Side-chain swaps in an antibody Fv against ClpS

The target was the ATP-dependent Clp protease adapter protein ClpS from Alphaproteobacteria, and the binder was an antibody Fv with a heavy and a light chain. Every structure and outcome here came from computation, and none was confirmed by experiment.

Target sequence: MVNLDEYFPMYFNEKITMSEDENIDVSLATKATPKTKKPKMYKVILLNDDYTPMEFVVHILERYFGTTGSQAYELMMLVHQKGLAVVGVFSHDIAETKVMQVTELAQKHQHPLQCTMEKE

Starting binder: VH: EVQLVESGGGLVQPKGSLKLSCATSGFTFSDYAMHWVRQAPGKDLEWVARILNKLNEYATYYAASVKDRITISRDDSQSMLYLEMNSLRSEDTAMYYCVREDLDQPHVSMDFWGQGTTLTVSS VL: EIQMTQTTSSLSASLGDRVTISCRASQDIKKFLNWYQQQPDGAVKLLIYYANRLHSGVPSRFSGSGSGTDYSLTITNLEQEDIATYFCQQNSDYPWTFGGGTKLEIK

Residues are numbered sequentially along each chain, with no antibody numbering scheme. The site covered a target helix running through E55 to F65, the short G66–T68 loop after it, a helix carrying G69, S70 and Y73, and a further helix bearing I94 through Q101.

In the starting model, CDR-H2 lay against target Y64, I94 and Q101, while CDR-H3 followed the first helix, where heavy D104 formed a salt bridge with target R63. CDR-L3 hydrogen-bonded along target T68–S70, CDR-L1 rested on target G69 and Y73, and light R53 paired with target E55. Each variant was built on, and compared with, the best design up to that point, called the baseline.

Variant 1. With heavy V108P in the binder, predicted affinity for the target rose. The valine in CDR-H3 had made no steady contact, whereas the proline packed against target E62. The pose shifted, costing heavy H107 its packing on target V58 and its hydrogen bond to E62, and light S92 its backbone bond to target G69. Proline restricts the backbone, so a stiffer loop with a new packing surface may have outweighed those losses. The swap entered the baseline.

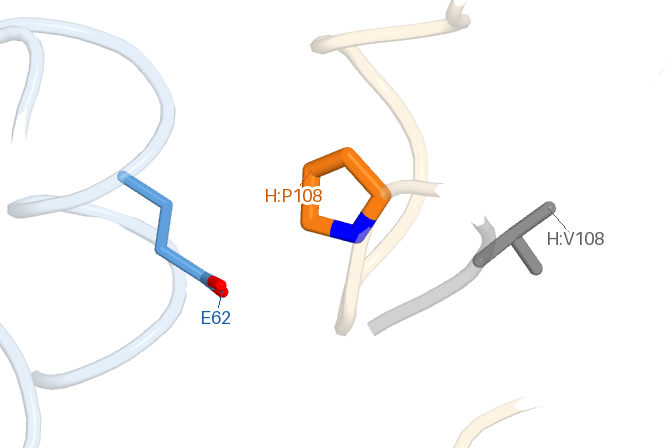
Heavy V108P beside target E62, with the old side chain in gray, the new one in orange and the target in blue. Dashes in these pictures mark polar contacts in a single prediction; the text counts only contacts that most of the models share.

Variant 2. For heavy D31P + heavy E57D + heavy Y58F + light F32M, the predicted binding outlook was strongly negative. Heavy D31 and Y58 had lacked stable contacts, but heavy E57 had rested on target I94 and light F32 on target G69. The variant could not be placed on the target with confidence, so there were no new contacts to inspect. Trading a flat ring for a flexible methionine over a glycine could have mattered, though any of the swaps might have been responsible. The baseline stayed.

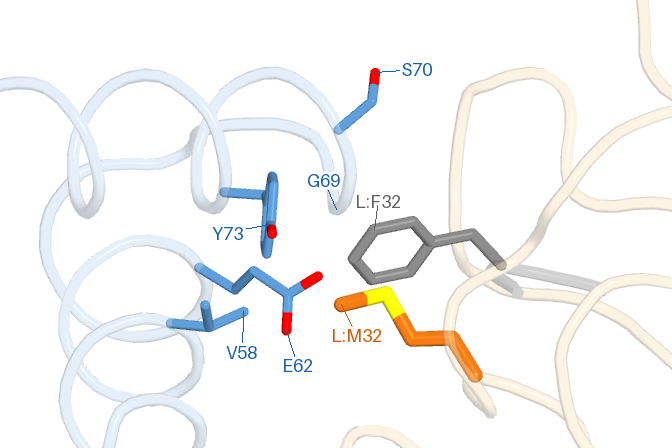
Light F32M with target V58, E62, G69, S70 and Y73.

Variant 3. Assessed for binding, heavy E57P was predicted to hold the target less strongly than the baseline. The glutamate in CDR-H2 had packed on target I94, and the proline lay against target Y11 instead. Backbone atoms of target G66 and S70 lost hydrogen bonds from heavy N56 and light S92, respectively. Proline may have constrained CDR-H2 in a way that displaced its neighbor N56. The swap was dropped.

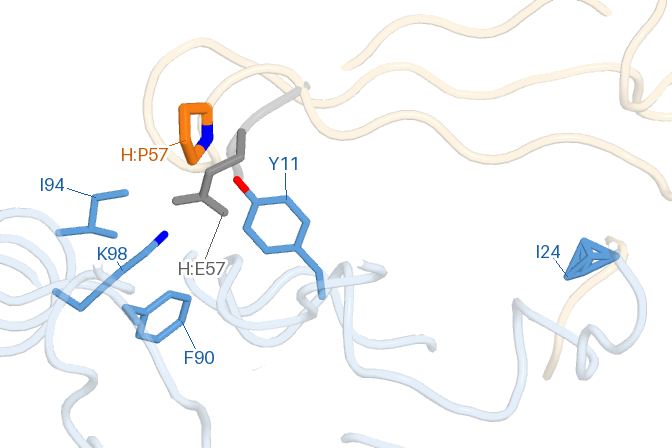
Heavy E57P with target Y11, I24, F90, I94 and K98.

Variant 4. Heavy R50I was worth a look because it left predicted binding about where it was. The arginine in CDR-H2 had only grazed target T67, and the isoleucine made no steady contact. In this pose the long, charged side chain apparently had little to lose. The baseline kept R50.

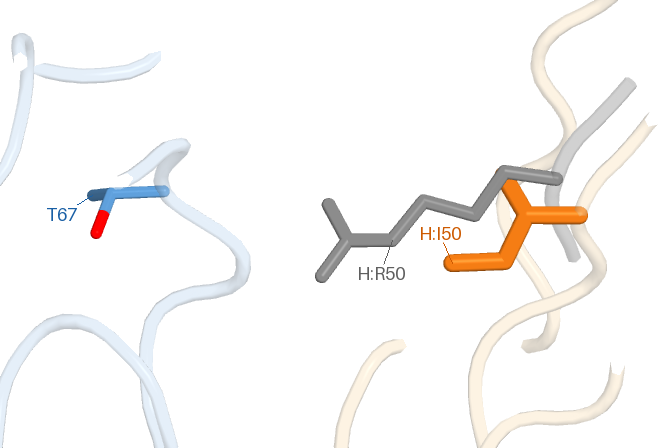
Heavy R50I near target T67.

Variant 5. When heavy L52Q + heavy N56K + heavy P108K + light F32Y went in, predicted affinity fell sharply. Heavy L52 had brushed target G66, heavy N56 had hydrogen-bonded to the backbone of target R63 and G66, heavy P108 had packed on target E62, and light F32 had covered target G69. No reliable pose emerged. Lysine is a poor substitute for a short amide fitted against backbone, and it also lacks proline's rigidity, but these effects could not be separated from the other swaps. None was kept.

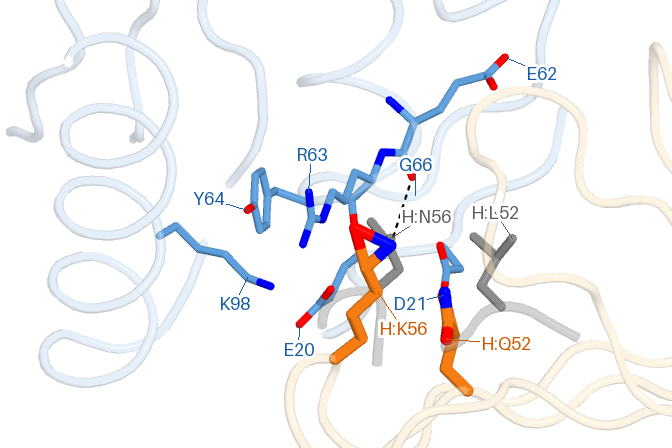
Heavy N56K and L52Q with nearby target residues, including E62, R63, Y64, G66 and K98.

Variant 6. The computed outlook for heavy E57I + heavy H107Y + light F32L + light R53H was much poorer binding. The original residues had supplied, in that order, packing on target I94, a hydrogen bond and packing at target E55, cover for target G69, and a salt bridge to E55. The variant's placement was too uncertain to read. Both partners of E55 had changed along with the ring over G69, leaving several possible causes. The baseline was unchanged.

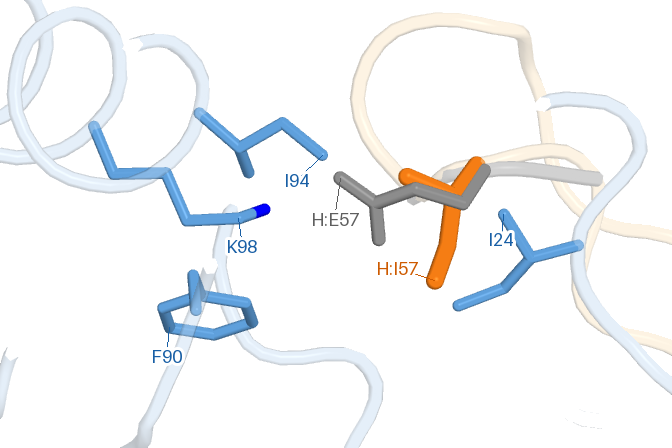
Heavy E57I, laid onto the earlier design's pose, with target I24, F90, I94 and K98.

Variant 7. Light D93S was predicted to bind about as strongly as the baseline. The aspartate in CDR-L3 had only skimmed target T68 and S70, while the serine hydrogen-bonded to S70. A bond at an exposed edge competes with water, which may be why it brought no clear gain. D93 was retained.

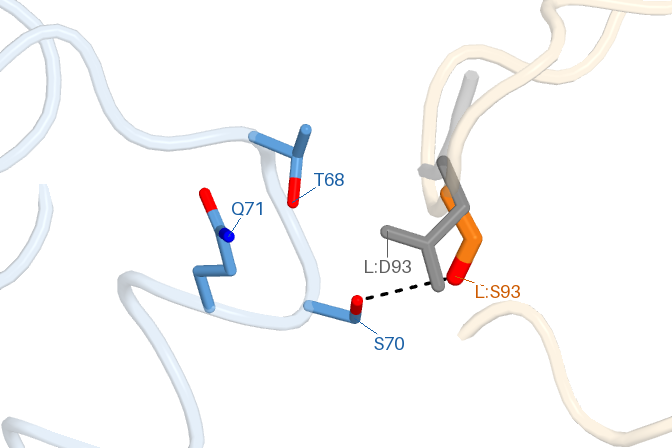
Light D93S with target T68, S70 and Q71.

Variant 8. Heavy Q105G + light K30R + light R53L + light N91D deserved attention because it greatly improved predicted binding. The local changes looked modest. Heavy G105 grazed target H59 as the glutamine had, light R30 packed on target Y73 as the lysine had, and light D91 lightly touched target T68 as well as G69. Light L53 gave up the salt bridge to target E55, which was evidently dispensable in this combination.

The pose also moved. Heavy R50 gained a hydrogen bond to the backbone of target G66, and heavy L52 packed on that glycine. Heavy L55 left target Y64 for T97, and heavy N56 lost its bonds to the backbone of target R63 and G66. This reseating of CDR-H2 may have produced the gain, but no single swap could be credited. All four joined the baseline.

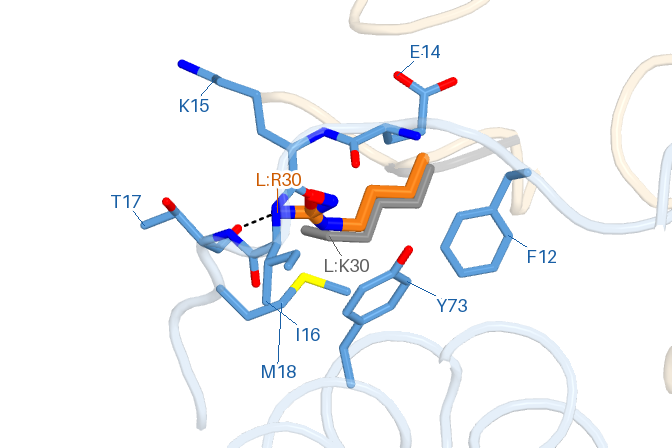
Light K30R, with the old binder laid onto the new pose, near target Y73, F12 and E14–M18.

Variant 9. Putting in heavy H107F + light D28K + light F32M + light Y94W lowered predicted affinity greatly. Heavy H107 had by now regained its hydrogen bond to target E62, which phenylalanine cannot make. Light F32 had packed on target E62 and G69, light Y94 had rested on target T68, and light D28 had no steady partner. The model found no dependable pose. Every variant replacing light F32 had ended this way, though always alongside other swaps. The set was discarded.

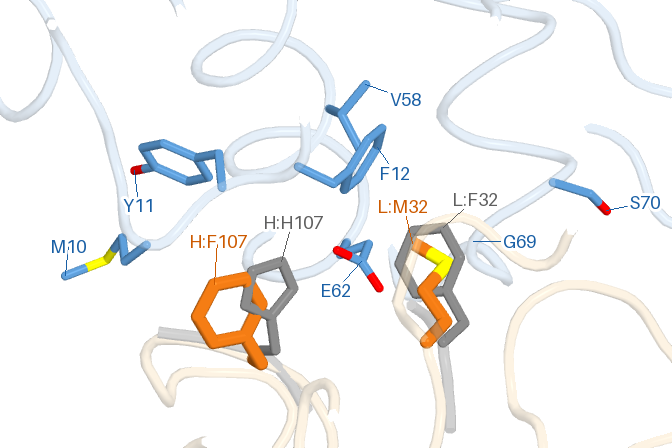
Light F32M and heavy H107F, laid onto the earlier design's pose, with target residues including V58, E62, G69 and S70.

Variant 10. Light R30Y had a strongly negative outlook for predicted binding. The arginine in CDR-L1 had packed on target Y73, but the tyrosine found no lasting contact. The pose shifted, and heavy N56 came away from target F65. Lysine and arginine had both reached Y73, suggesting that a long, flexible, positively charged side chain suited that ring better than a second aromatic did. R30 stayed.

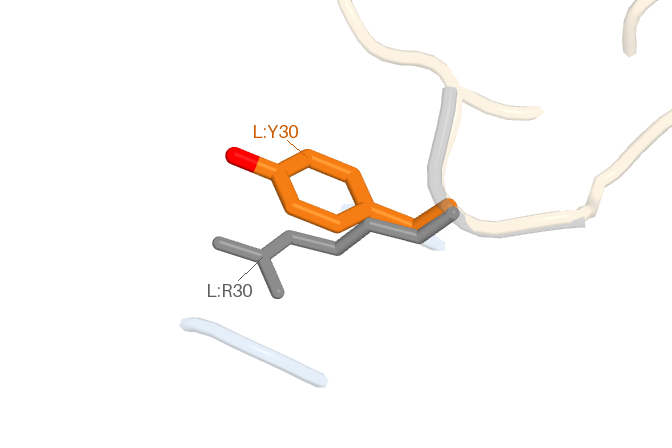
Light R30Y, with the old binder laid onto the new pose and no target residue close enough to be drawn.

Variant 11. Heavy L55F + heavy E57N + heavy G105Q + light R30K was modelled as binding far less strongly than the baseline. In a shifted pose, heavy F55 kept the backbone hydrogen bond to target K98 but lost the leucine's packing on T97. Heavy E57 had packed on target F90 and I94 and bonded to the backbone of S91, whereas the asparagine only brushed V89 and F90. The reversions, heavy Q105 and light K30, preserved the contacts with target H59 and Y73. The visible losses pointed toward CDR-H2 without clearing the reversions. Nothing was carried forward.

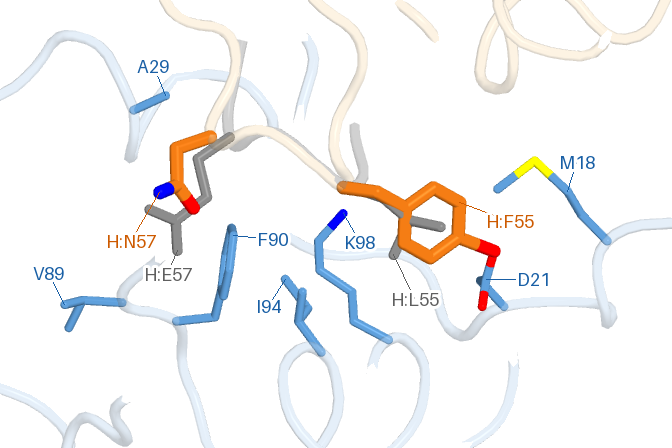
Heavy L55F and E57N, with the old binder laid onto the new pose, near target residues including V89, F90, I94 and K98.

Variant 12. Heavy R50F was informative because it severely impaired predicted binding. The arginine now donated a hydrogen bond to the backbone of target G66, and with phenylalanine the complex had no trustworthy pose. Isoleucine had been tolerated in variant 4, before that bond existed. The position had probably become important with the new pose, although the ring's bulk could also have contributed. R50 remained.

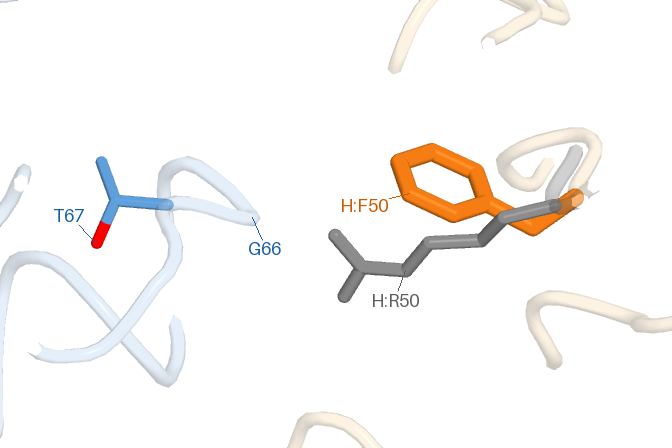
Heavy R50F, laid onto the earlier design's pose, beside target G66 and T67.

Variant 13. With heavy L52D + heavy L55I + heavy N56G + light Q27L, predicted affinity dropped steeply. Heavy D52 barely reached target G66, where the leucine had packed. Heavy I55 kept its backbone bond to target K98 but packed on Y64 in place of T97. Heavy G56 lacked the asparagine's packing on target F65 and hydrogen bond to K98, and light position 27 had no steady contact either way. As the pose moved, heavy G105 gained a backbone bond to target H59, while heavy R50 lost its bond to G66. The loosening of CDR-H2 was a plausible collective cause, and the baseline stood.

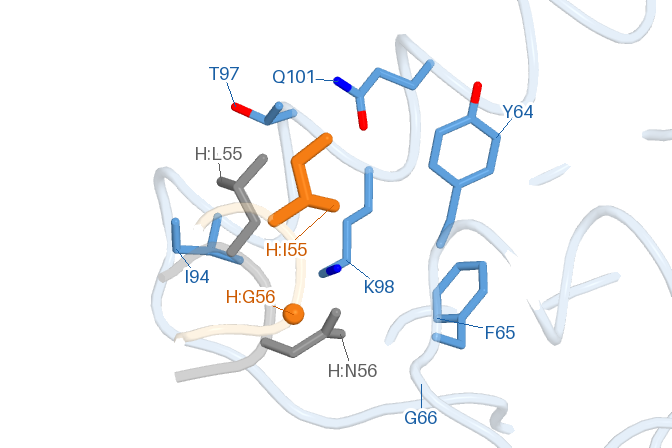
Heavy L55I and N56G with target Y64, F65, G66, I94, T97, K98 and Q101.

Variant 14. The predicted binding outlook for light Y50I was negative. Neither side chain at this CDR-L2 position held a steady target contact, so direct contacts did not explain the result. The pose nevertheless shifted, separating heavy L52 from target G66 and heavy N56 from target F65. The tyrosine may have supported neighboring loops, and it was kept.

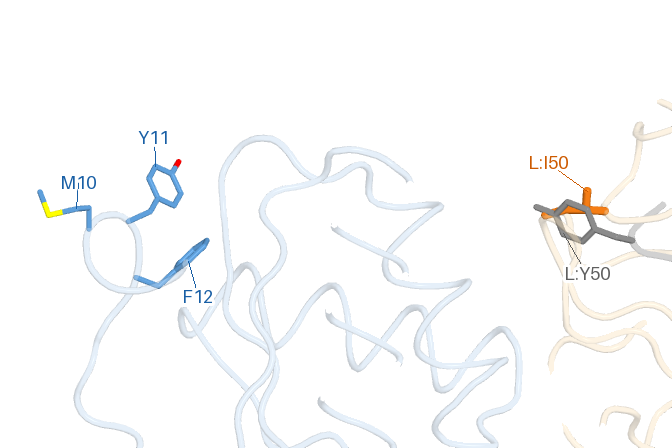
Light Y50I near target M10, Y11 and F12.

Variant 15. Heavy A33Y was computed to bind more strongly than the baseline. The alanine in CDR-H1 had made no steady contact, while the tyrosine packed on target G66 and hydrogen-bonded to the backbone of R63 and G66. With a shift in pose, heavy N56 gained a bond to the backbone of target Y64 and light F32 packed on target V58, although heavy E57 lost its packing on target I94. Tyrosine likely suited the spot because a ring can lie close over glycine while its hydroxyl meets exposed backbone at the helix end. The swap was adopted.

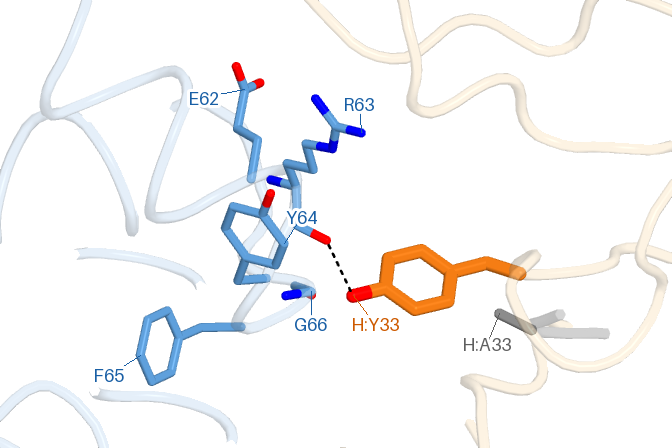
Heavy A33Y with target E62, R63, Y64, F65 and G66.

Variant 16. Heavy E57I was of interest because it left predicted binding essentially unmoved. The glutamate now only skirted target M41, F90, S91 and I94, and the isoleucine packed on F90. Greasy contact at this edge apparently added little, and the charge did not seem necessary in this pose. The baseline kept E57.

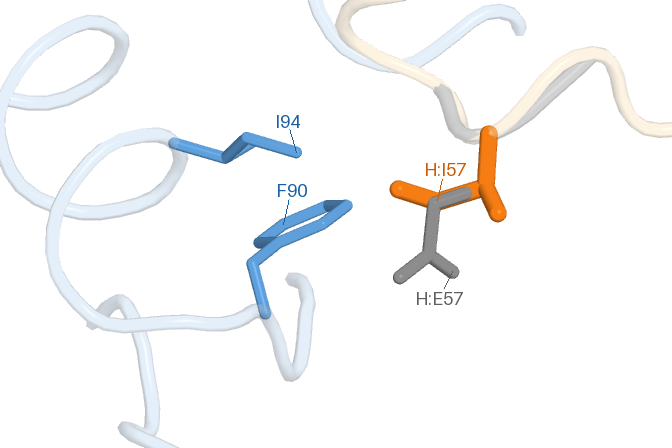
Heavy E57I, with the old binder laid onto the new pose, beside target F90 and I94.

The best design overall was variant 15, carrying heavy A33Y + Q105G + V108P and light K30R + R53L + N91D. Its predicted binding was far better than that of the starting Fv, and its interface was modelled with confidence.

Final binder: VH: EVQLVESGGGLVQPKGSLKLSCATSGFTFSDYYMHWVRQAPGKDLEWVARILNKLNEYATYYAASVKDRITISRDDSQSMLYLEMNSLRSEDTAMYYCVREDLDGPHPSMDFWGQGTTLTVSS VL: EIQMTQTTSSLSASLGDRVTISCRASQDIRKFLNWYQQQPDGAVKLLIYYANLLHSGVPSRFSGSGSGTDYSLTITNLEQEDIATYFCQQDSDYPWTFGGGTKLEIK

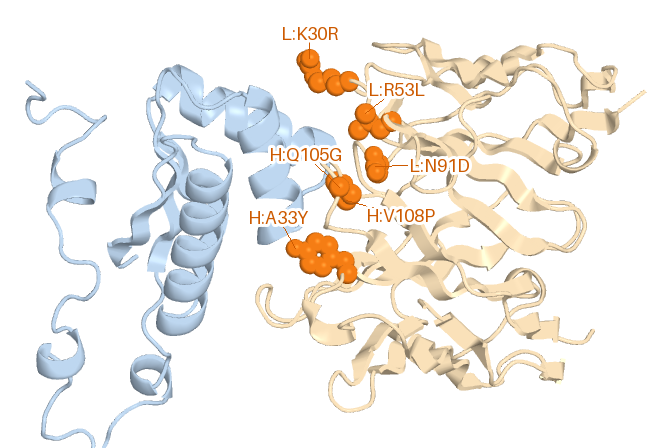
The whole final complex, with the target in pale blue, the binder in pale orange and the side chains that differ from the start as orange spheres.

Taken together, the predictions favored a binder that gripped the target's exposed backbone from R63 to S70. Around target G66, they favored a tyrosine at heavy 33 that both packed and hydrogen-bonded, a long donor at heavy R50 and a nonpolar leucine at heavy 52. Heavy N56 linked target Y64, F65 and K98, and heavy L55 packed on target I94 and T97. CDR-L3 bonded to target T68–S70 largely through its backbone, with the rings of light Y94 and W96 on T68.

Along the first target helix, the favored design placed an acid, heavy D104, at R63, and met E62 with a hydrogen-bonding heavy H107 and a rigid heavy P108. It covered target V58 and G69 with light F32 and met target Y73 with a long, basic side chain at light 30. The case for heavy L52, L55, N56 and H107 and for light F32 was less certain, since they were only ever swapped in groups.

The predictions argued against phenylalanine at heavy 50, proline at heavy 57, tyrosine at light 30 and isoleucine at light 50, even though light Y50 had no steady contact. They gave little reward for an added edge contact at target S70 or F90, and the salt bridge to target E55 was not required.